Side chains at the interface of a minibinder and a Uma2 family endonuclease

The target is a Uma2 family endonuclease from a Planctomycetales bacterium, possibly just one domain of the protein. The binder is a helical miniprotein of 64 residues.

Target sequence: MSTFIPMTADELWRLPSDGRRYELVAGALQEMSPAGSLHGYVVAQLTGHLYLYLRDNPVGSLFGAETGFLIRRQPDTVRAPDVAIVLNHRLEAGIQTGFFPGAPEFVVEVVSPNETTASANEKAQRWIEAGGELVWNIWPLARNVTIHQPGRPVETIGELGMLRGEPLLPGFECRVDALFPAGHR

Starting binder: MNPVFERMSEEDQRILRRLIAEYREVAELGDAGYDELYAIVQEAQELLRKNGVDPMEFFELVDQ

Predicted starting complex, target first:
Amino acid sequence: MSTFIPMTADELWRLPSDGRRYELVAGALQEMSPAGSLHGYVVAQLTGHLYLYLRDNPVGSLFGAETGFLIRRQPDTVRAPDVAIVLNHRLEAGIQTGFFPGAPEFVVEVVSPNETTASANEKAQRWIEAGGELVWNIWPLARNVTIHQPGRPVETIGELGMLRGEPLLPGFECRVDALFPAGHR
Amino acid sequence: MNPVFERMSEEDQRILRRLIAEYREVAELGDAGYDELYAIVQEAQELLRKNGVDPMEFFELVDQ
Repeated sequence: MSTFIPMTADELWRLPSDGRRYELVAGALQEMSPAGSLHGYVVAQLTGHLYLYLRDNPVGSLFGAETGFLIRRQPDTVRAPDVAIVLNHRLEAGIQTGFFPGAPEFVVEVVSPNETTASANEKAQRWIEAGGELVWNIWPLARNVTIHQPGRPVETIGELGMLRGEPLLPGFECRVDALFPAGHR
Repeated sequence: MNPVFERMSEEDQRILRRLIAEYREVAELGDAGYDELYAIVQEAQELLRKNGVDPMEFFELVDQ
């Protein structure tokens, strides 16, 4: 039995700033640690490729790593993926100042070394259950990417392979190895 | 037993088992472990290549 009282997304939004980042998972507040440089480098490389693509192919809007997406209520869940794209049909009313309502269609997560494949797959599935259509998990040590889509088996694109955005991001291509530093050396 | 081990000398099996254990321990540090993990991965992949094994097999071996 738990005496836990779930926090709401509104309560999280109104928390006085203490300089820390938080997620809300089924009403439980969870502090997020700052990412390391490799994590941030990978996120930035992919964000740059996506930004250039969206400039020329404006099918949606890119959202950065600290953006909270309200993906469930009662109890509330607000998660902040490393990269997100929301498609245009969900942006007709403009971008609100609060947490974004609902899961983005495209999510990218850079996986920490202390996370198992099973845990990373579960998190990707939760994005899909919330309405996500394409989820990439990037694995910096293996230098590959796993791709999750509703109703499809997980696909792995190796270091020398090409990431493709179809059908969500038509014509988007990015080499996997472009996301990582050249000099692991 | 993973078939990877069956094709390796007894000494190489010991080395690989040590690297797997070290990887799992250092991975608990998350991002703080990256420098050590890169070194472990490089050594393990070199060992696997020496034995005619796909270097990516190391990631299957540590994923527990």

The site on the target consists mostly of loops, including A35 and G36, the stretch from V111 to T116, and P140 to A142, with L38 and T117 in adjoining helices. The starting binder lays Y23, A27, Y34, L37, Y38, M56 and F59 against this surface, while its D31 and D63 hydrogen bond to target G36 and T117.

All structures and binding effects here come from computer modelling, and none is measured. Each step alters the reference, meaning the best design so far, and is compared with it.

The first step combines G30I and Y38L, and scores far below the reference. Binder G30 sits in a loop, grazing target S112, P113 and N114. Y38, in helix 3, rests against target L38, L141 and H184 and hydrogen bonds to the histidine. The variant cannot be placed reliably on the target. Isoleucine may restrict a loop that needs glycine's flexibility, and leucine cannot make the hydrogen bond, but their effects are not separable.

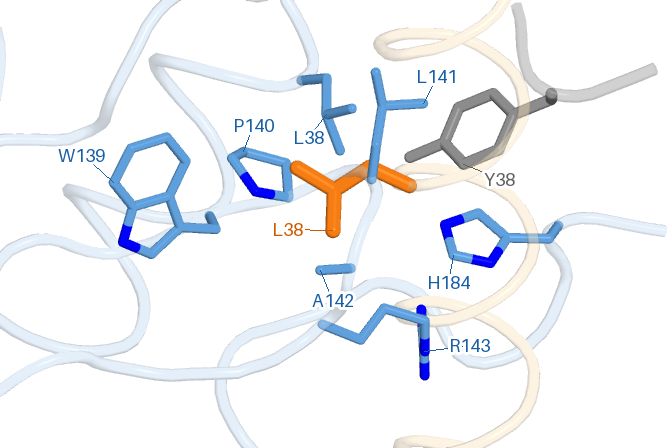
Y38L overlaid on the earlier pose near target L38, L141 and H184, with the old side chain gray, the new one orange and target residues blue. The close-ups each come from a single predicted structure, whose polar contacts are dashed; the text counts only contacts that most of the models share.

Next come D31F and Y34L, a pair expected to reduce affinity sharply. In the reference, binder D31 hydrogen bonds to the backbone of target G36, and Y34 lies against target L38, P113, P140 and L141. No dependable binding pose emerges. Phenylalanine lacks aspartate's hydrogen-bonding oxygens and leucine lacks tyrosine's broad ring, so either could be responsible.

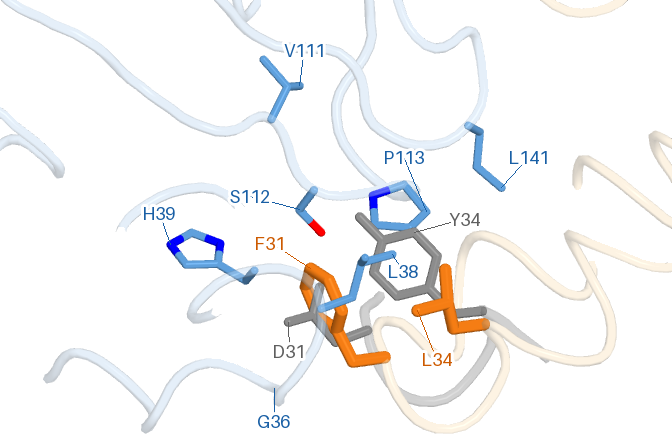
D31F and Y34L overlaid on the earlier pose near target G36, L38, P113 and L141.

E46D is predicted to be advantageous, and becomes part of the reference. This helix 3 position makes no lasting contact with the target as either glutamate or aspartate, so the contacts do not explain the gain.

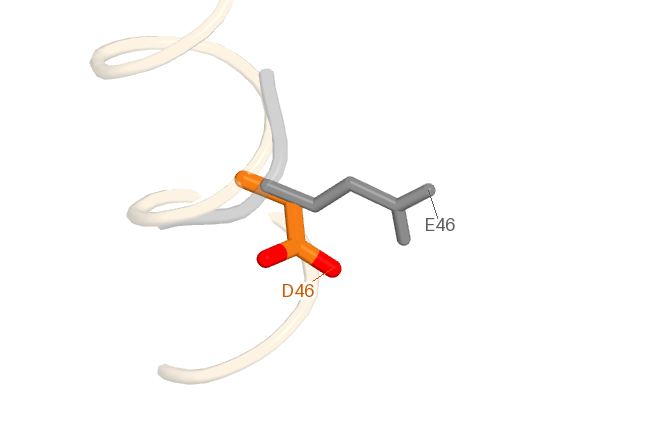
E46D, with no target residue near enough to draw.

With Y23E and M56Y, the design scores far below the reference. Binder Y23 in helix 2 normally meets target L141, and M56 in helix 4 meets A142. The variant has no trustworthy pose. A charge beside the leucine could be costly, as could a rigid ring in place of flexible methionine.

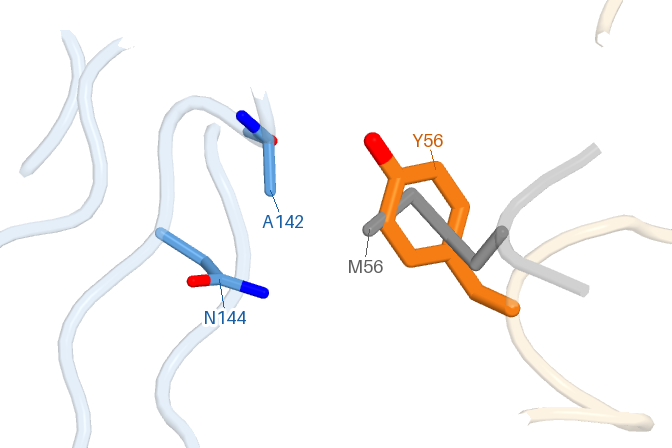
M56Y overlaid on the earlier pose near target A142 and N144.

D31V on its own is predicted to be severely damaging, and leaves the binding position uncertain. Valine cannot reproduce aspartate's hydrogen bond to the backbone of target G36. With nothing else changed, this suggests that the loop wants a polar partner, although valine's branched shape may also fit badly.

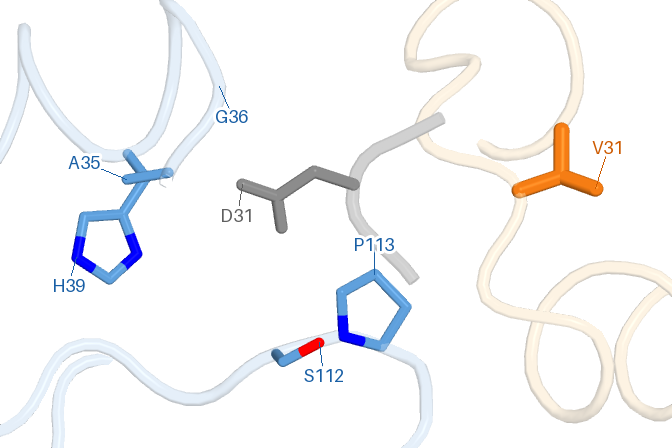
D31V overlaid on the earlier pose near target A35, G36 and H39.

The following step pairs E28F with Y38W and is expected to reduce affinity greatly. Binder E28 only brushes target N114. Y38 still lies against target L38, L141 and H184, though in the current reference it hydrogen bonds to the backbone of P140. The model finds no convincing placement for the variant. Tryptophan may be too large here, but the added phenylalanine could also be the cause.

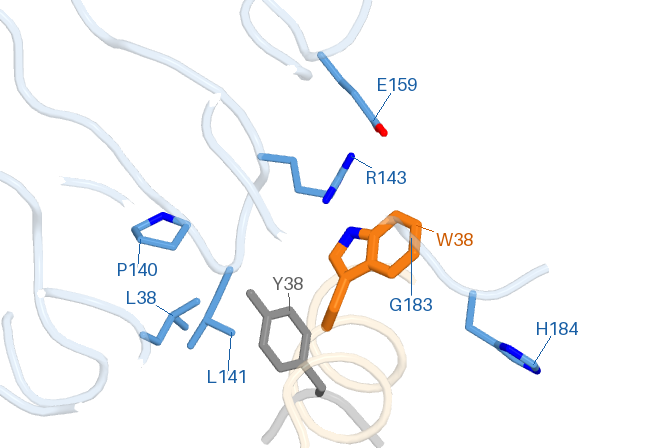
Y38W near target L38, P140, L141 and H184.

Y38T with Q45K scores above the reference, and both substitutions carry forward. Threonine gives up the tyrosine's packing and hydrogen bond, keeping only a faint contact with target L141. Binder position 45 has no steady partner before or after. The contacts leave the gain unexplained, but the tyrosine at 38 is evidently dispensable in this combination.

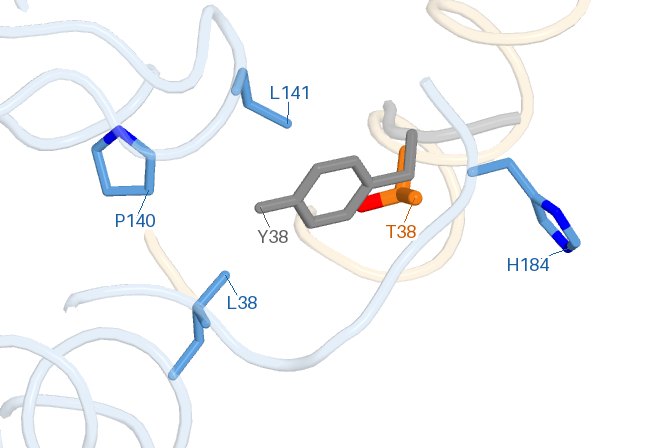
Y38T near target L38, P140, L141 and H184.

A27I and R49V together are predicted to be highly damaging. Binder A27 sits against target P113 and forms a backbone-to-backbone hydrogen bond with N114. Isoleucine still touches the proline but loses that bond, while valine at 49 drops a slight contact with target R185. The whole binder shifts: D31 loses its bond to G36, and Y34 and L37 leave P113, with Y34 now hydrogen bonding to target P140 and R143 and touching P181. A plausible reading is that position 27 must be small for the backbones to meet, though A27I is not tested alone.

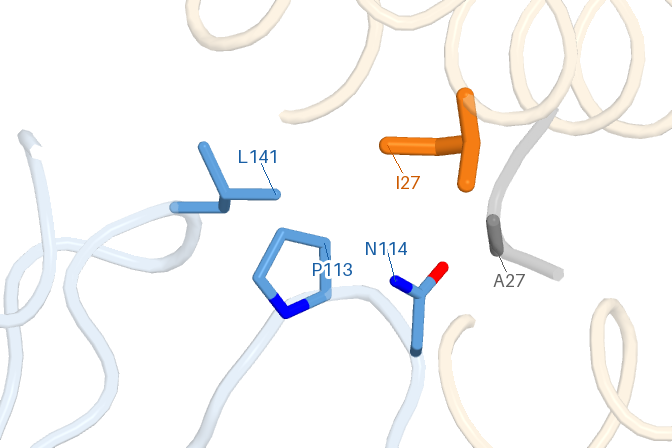
A27I near target P113, N114 and L141.

The combination of T38F and D63E is expected to enhance affinity, and this design becomes the reference. Phenylalanine at binder position 38 restores packing against target L38 and L141, a natural match for a nonpolar ring. At the end of helix 4, glutamate keeps aspartate's hydrogen bonds to target T117, including its backbone, and the longer side chain also reaches T116. Either or both may supply the benefit.

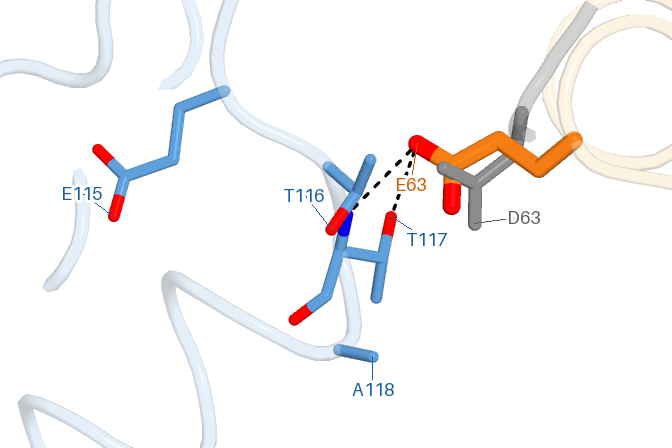
D63E near target E115, T116, T117 and A118.

Y34E scores far below the reference. The glutamate still touches target L38 and P113 but loses P140 and L141, and a new hydrogen bond from binder D31 to target S112 does not make up the difference. A charged, narrower side chain is probably a poor cover for this patch of leucines and prolines.

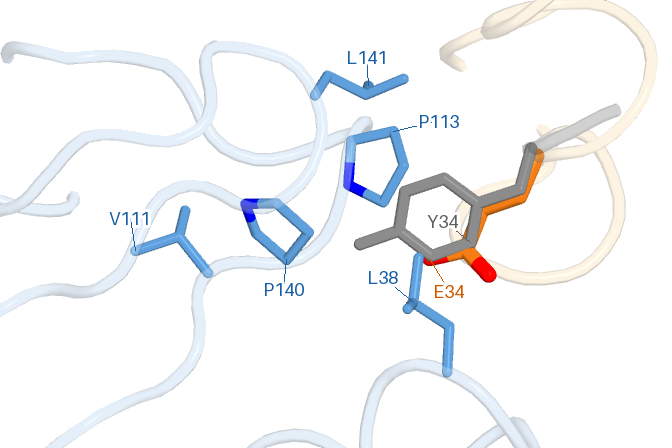
Y34E near target L38, P113, P140 and L141.

For L37N with F38Y, the predicted damage is large. Binder L37 bridges target P113 and L141, whereas asparagine retains only L141. Tyrosine at 38 leaves the target leucines to lie against H184 and hydrogen bond to the backbone of G183, and binder D31 again bonds to S112. Earlier references carried Y38, which casts some suspicion on the polar asparagine, but both positions lose nonpolar contact here.

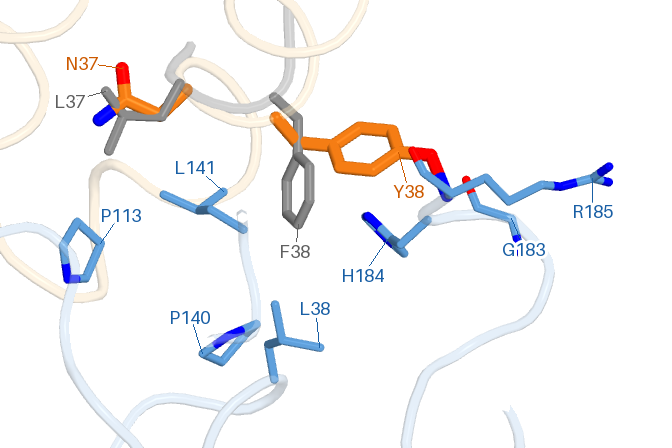
L37N and F38Y near target L38, P113, L141, G183 and H184.

Y34I is expected to reduce affinity steeply. Where tyrosine spans target L38, P113, P140 and L141, the isoleucine variant yields no reliable pose. Being hydrophobic is apparently not enough at this position, and the reach and flat face of a ring probably matter.

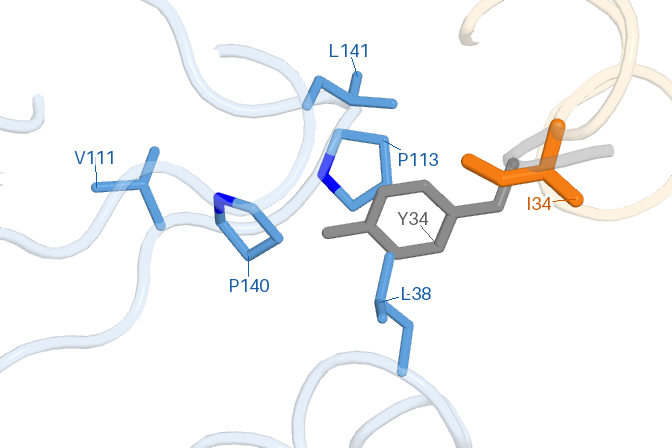
Y34I near target L38, P113, P140 and L141.

Combining D31T and Y34R gives a design that scores far below the reference. Its placement on the target is unresolved. Threonine may be too short to replace aspartate's bond to target G36, and arginine brings charge to the nonpolar patch. Both positions have already proved sensitive to single substitutions, so both could contribute.

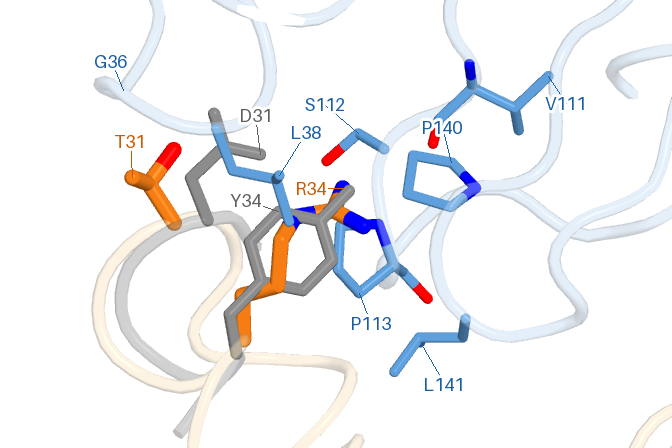
D31T and Y34R overlaid on the earlier pose near target G36, L38, P113 and L141.

L37V with M56V is predicted to be strongly damaging. Valine at 37 keeps target L141 but loses P113, as asparagine did, and valine at 56 only skims A142. Binder K45 picks up hydrogen bonds to the backbones of target L141 and R185 without rescuing the design. The shorter side chains probably leave gaps, and valine is also less comfortable in a helix.

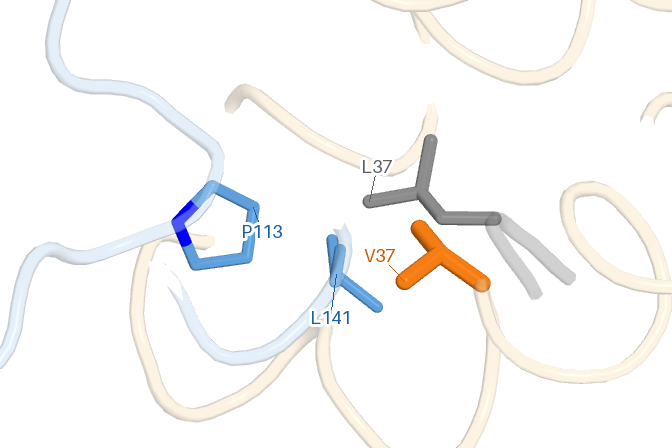
L37V near target P113 and L141.

E28A with Y34F scores below the reference, by a smaller margin than the other changes to Y34. Phenylalanine keeps the contacts with target L38, P113, P140 and L141, alanine brushes N114 as glutamate did, and binder D31 adds a bond to S112. The retained ring may limit the loss, but the contacts do not show whether the missing hydroxyl or the missing glutamate causes it.

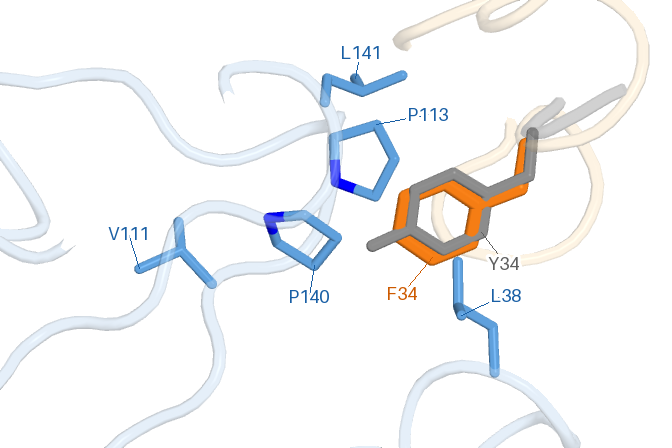
Y34F near target L38, P113, P140 and L141.

The best design is therefore the one reached with T38F and D63E. Relative to the start it carries Y38F, Q45K, E46D and D63E, and it scores far above that design, with a confidently modelled interface.

Final binder: MNPVFERMSEEDQRILRRLIAEYREVAELGDAGYDELFAIVQEAKDLLRKNGVDPMEFFELVEQ

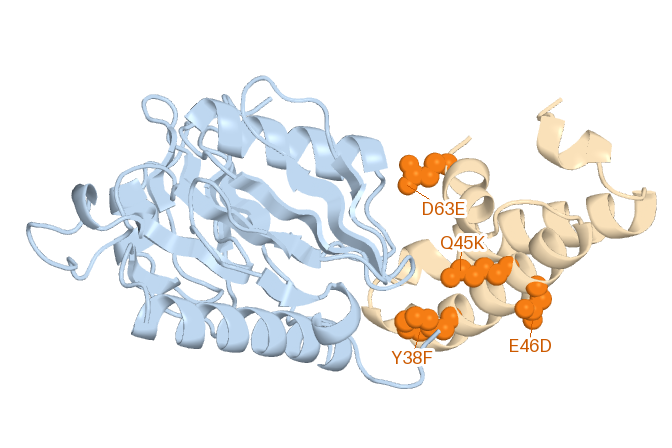
The final complex, with the target pale blue, the binder pale orange and side chains that differ from the start shown as orange spheres.

The predictions favor a binder that covers the nonpolar patch of target L38, P113, P140 and L141 and hydrogen bonds to the backbone around it. The clearest preferences, supported by single substitutions, are tyrosine at binder position 34 over the patch and aspartate at 31 against target G36. Paired substitutions suggest a small residue at 27, where the binder's backbone meets target N114, and leucine at 37 to reach both P113 and L141. Binder Y23, M56 and F59 complete the cover of target L141 and A142, though F59 is never varied. Position 38 is more adaptable, with phenylalanine in the best design, and an acidic residue at 63 engages target T117. The predictions argue against charged or nonaromatic side chains at 34 and nonpolar ones at 31, and more tentatively against bulk at 27 or shorter side chains at 37 and 56.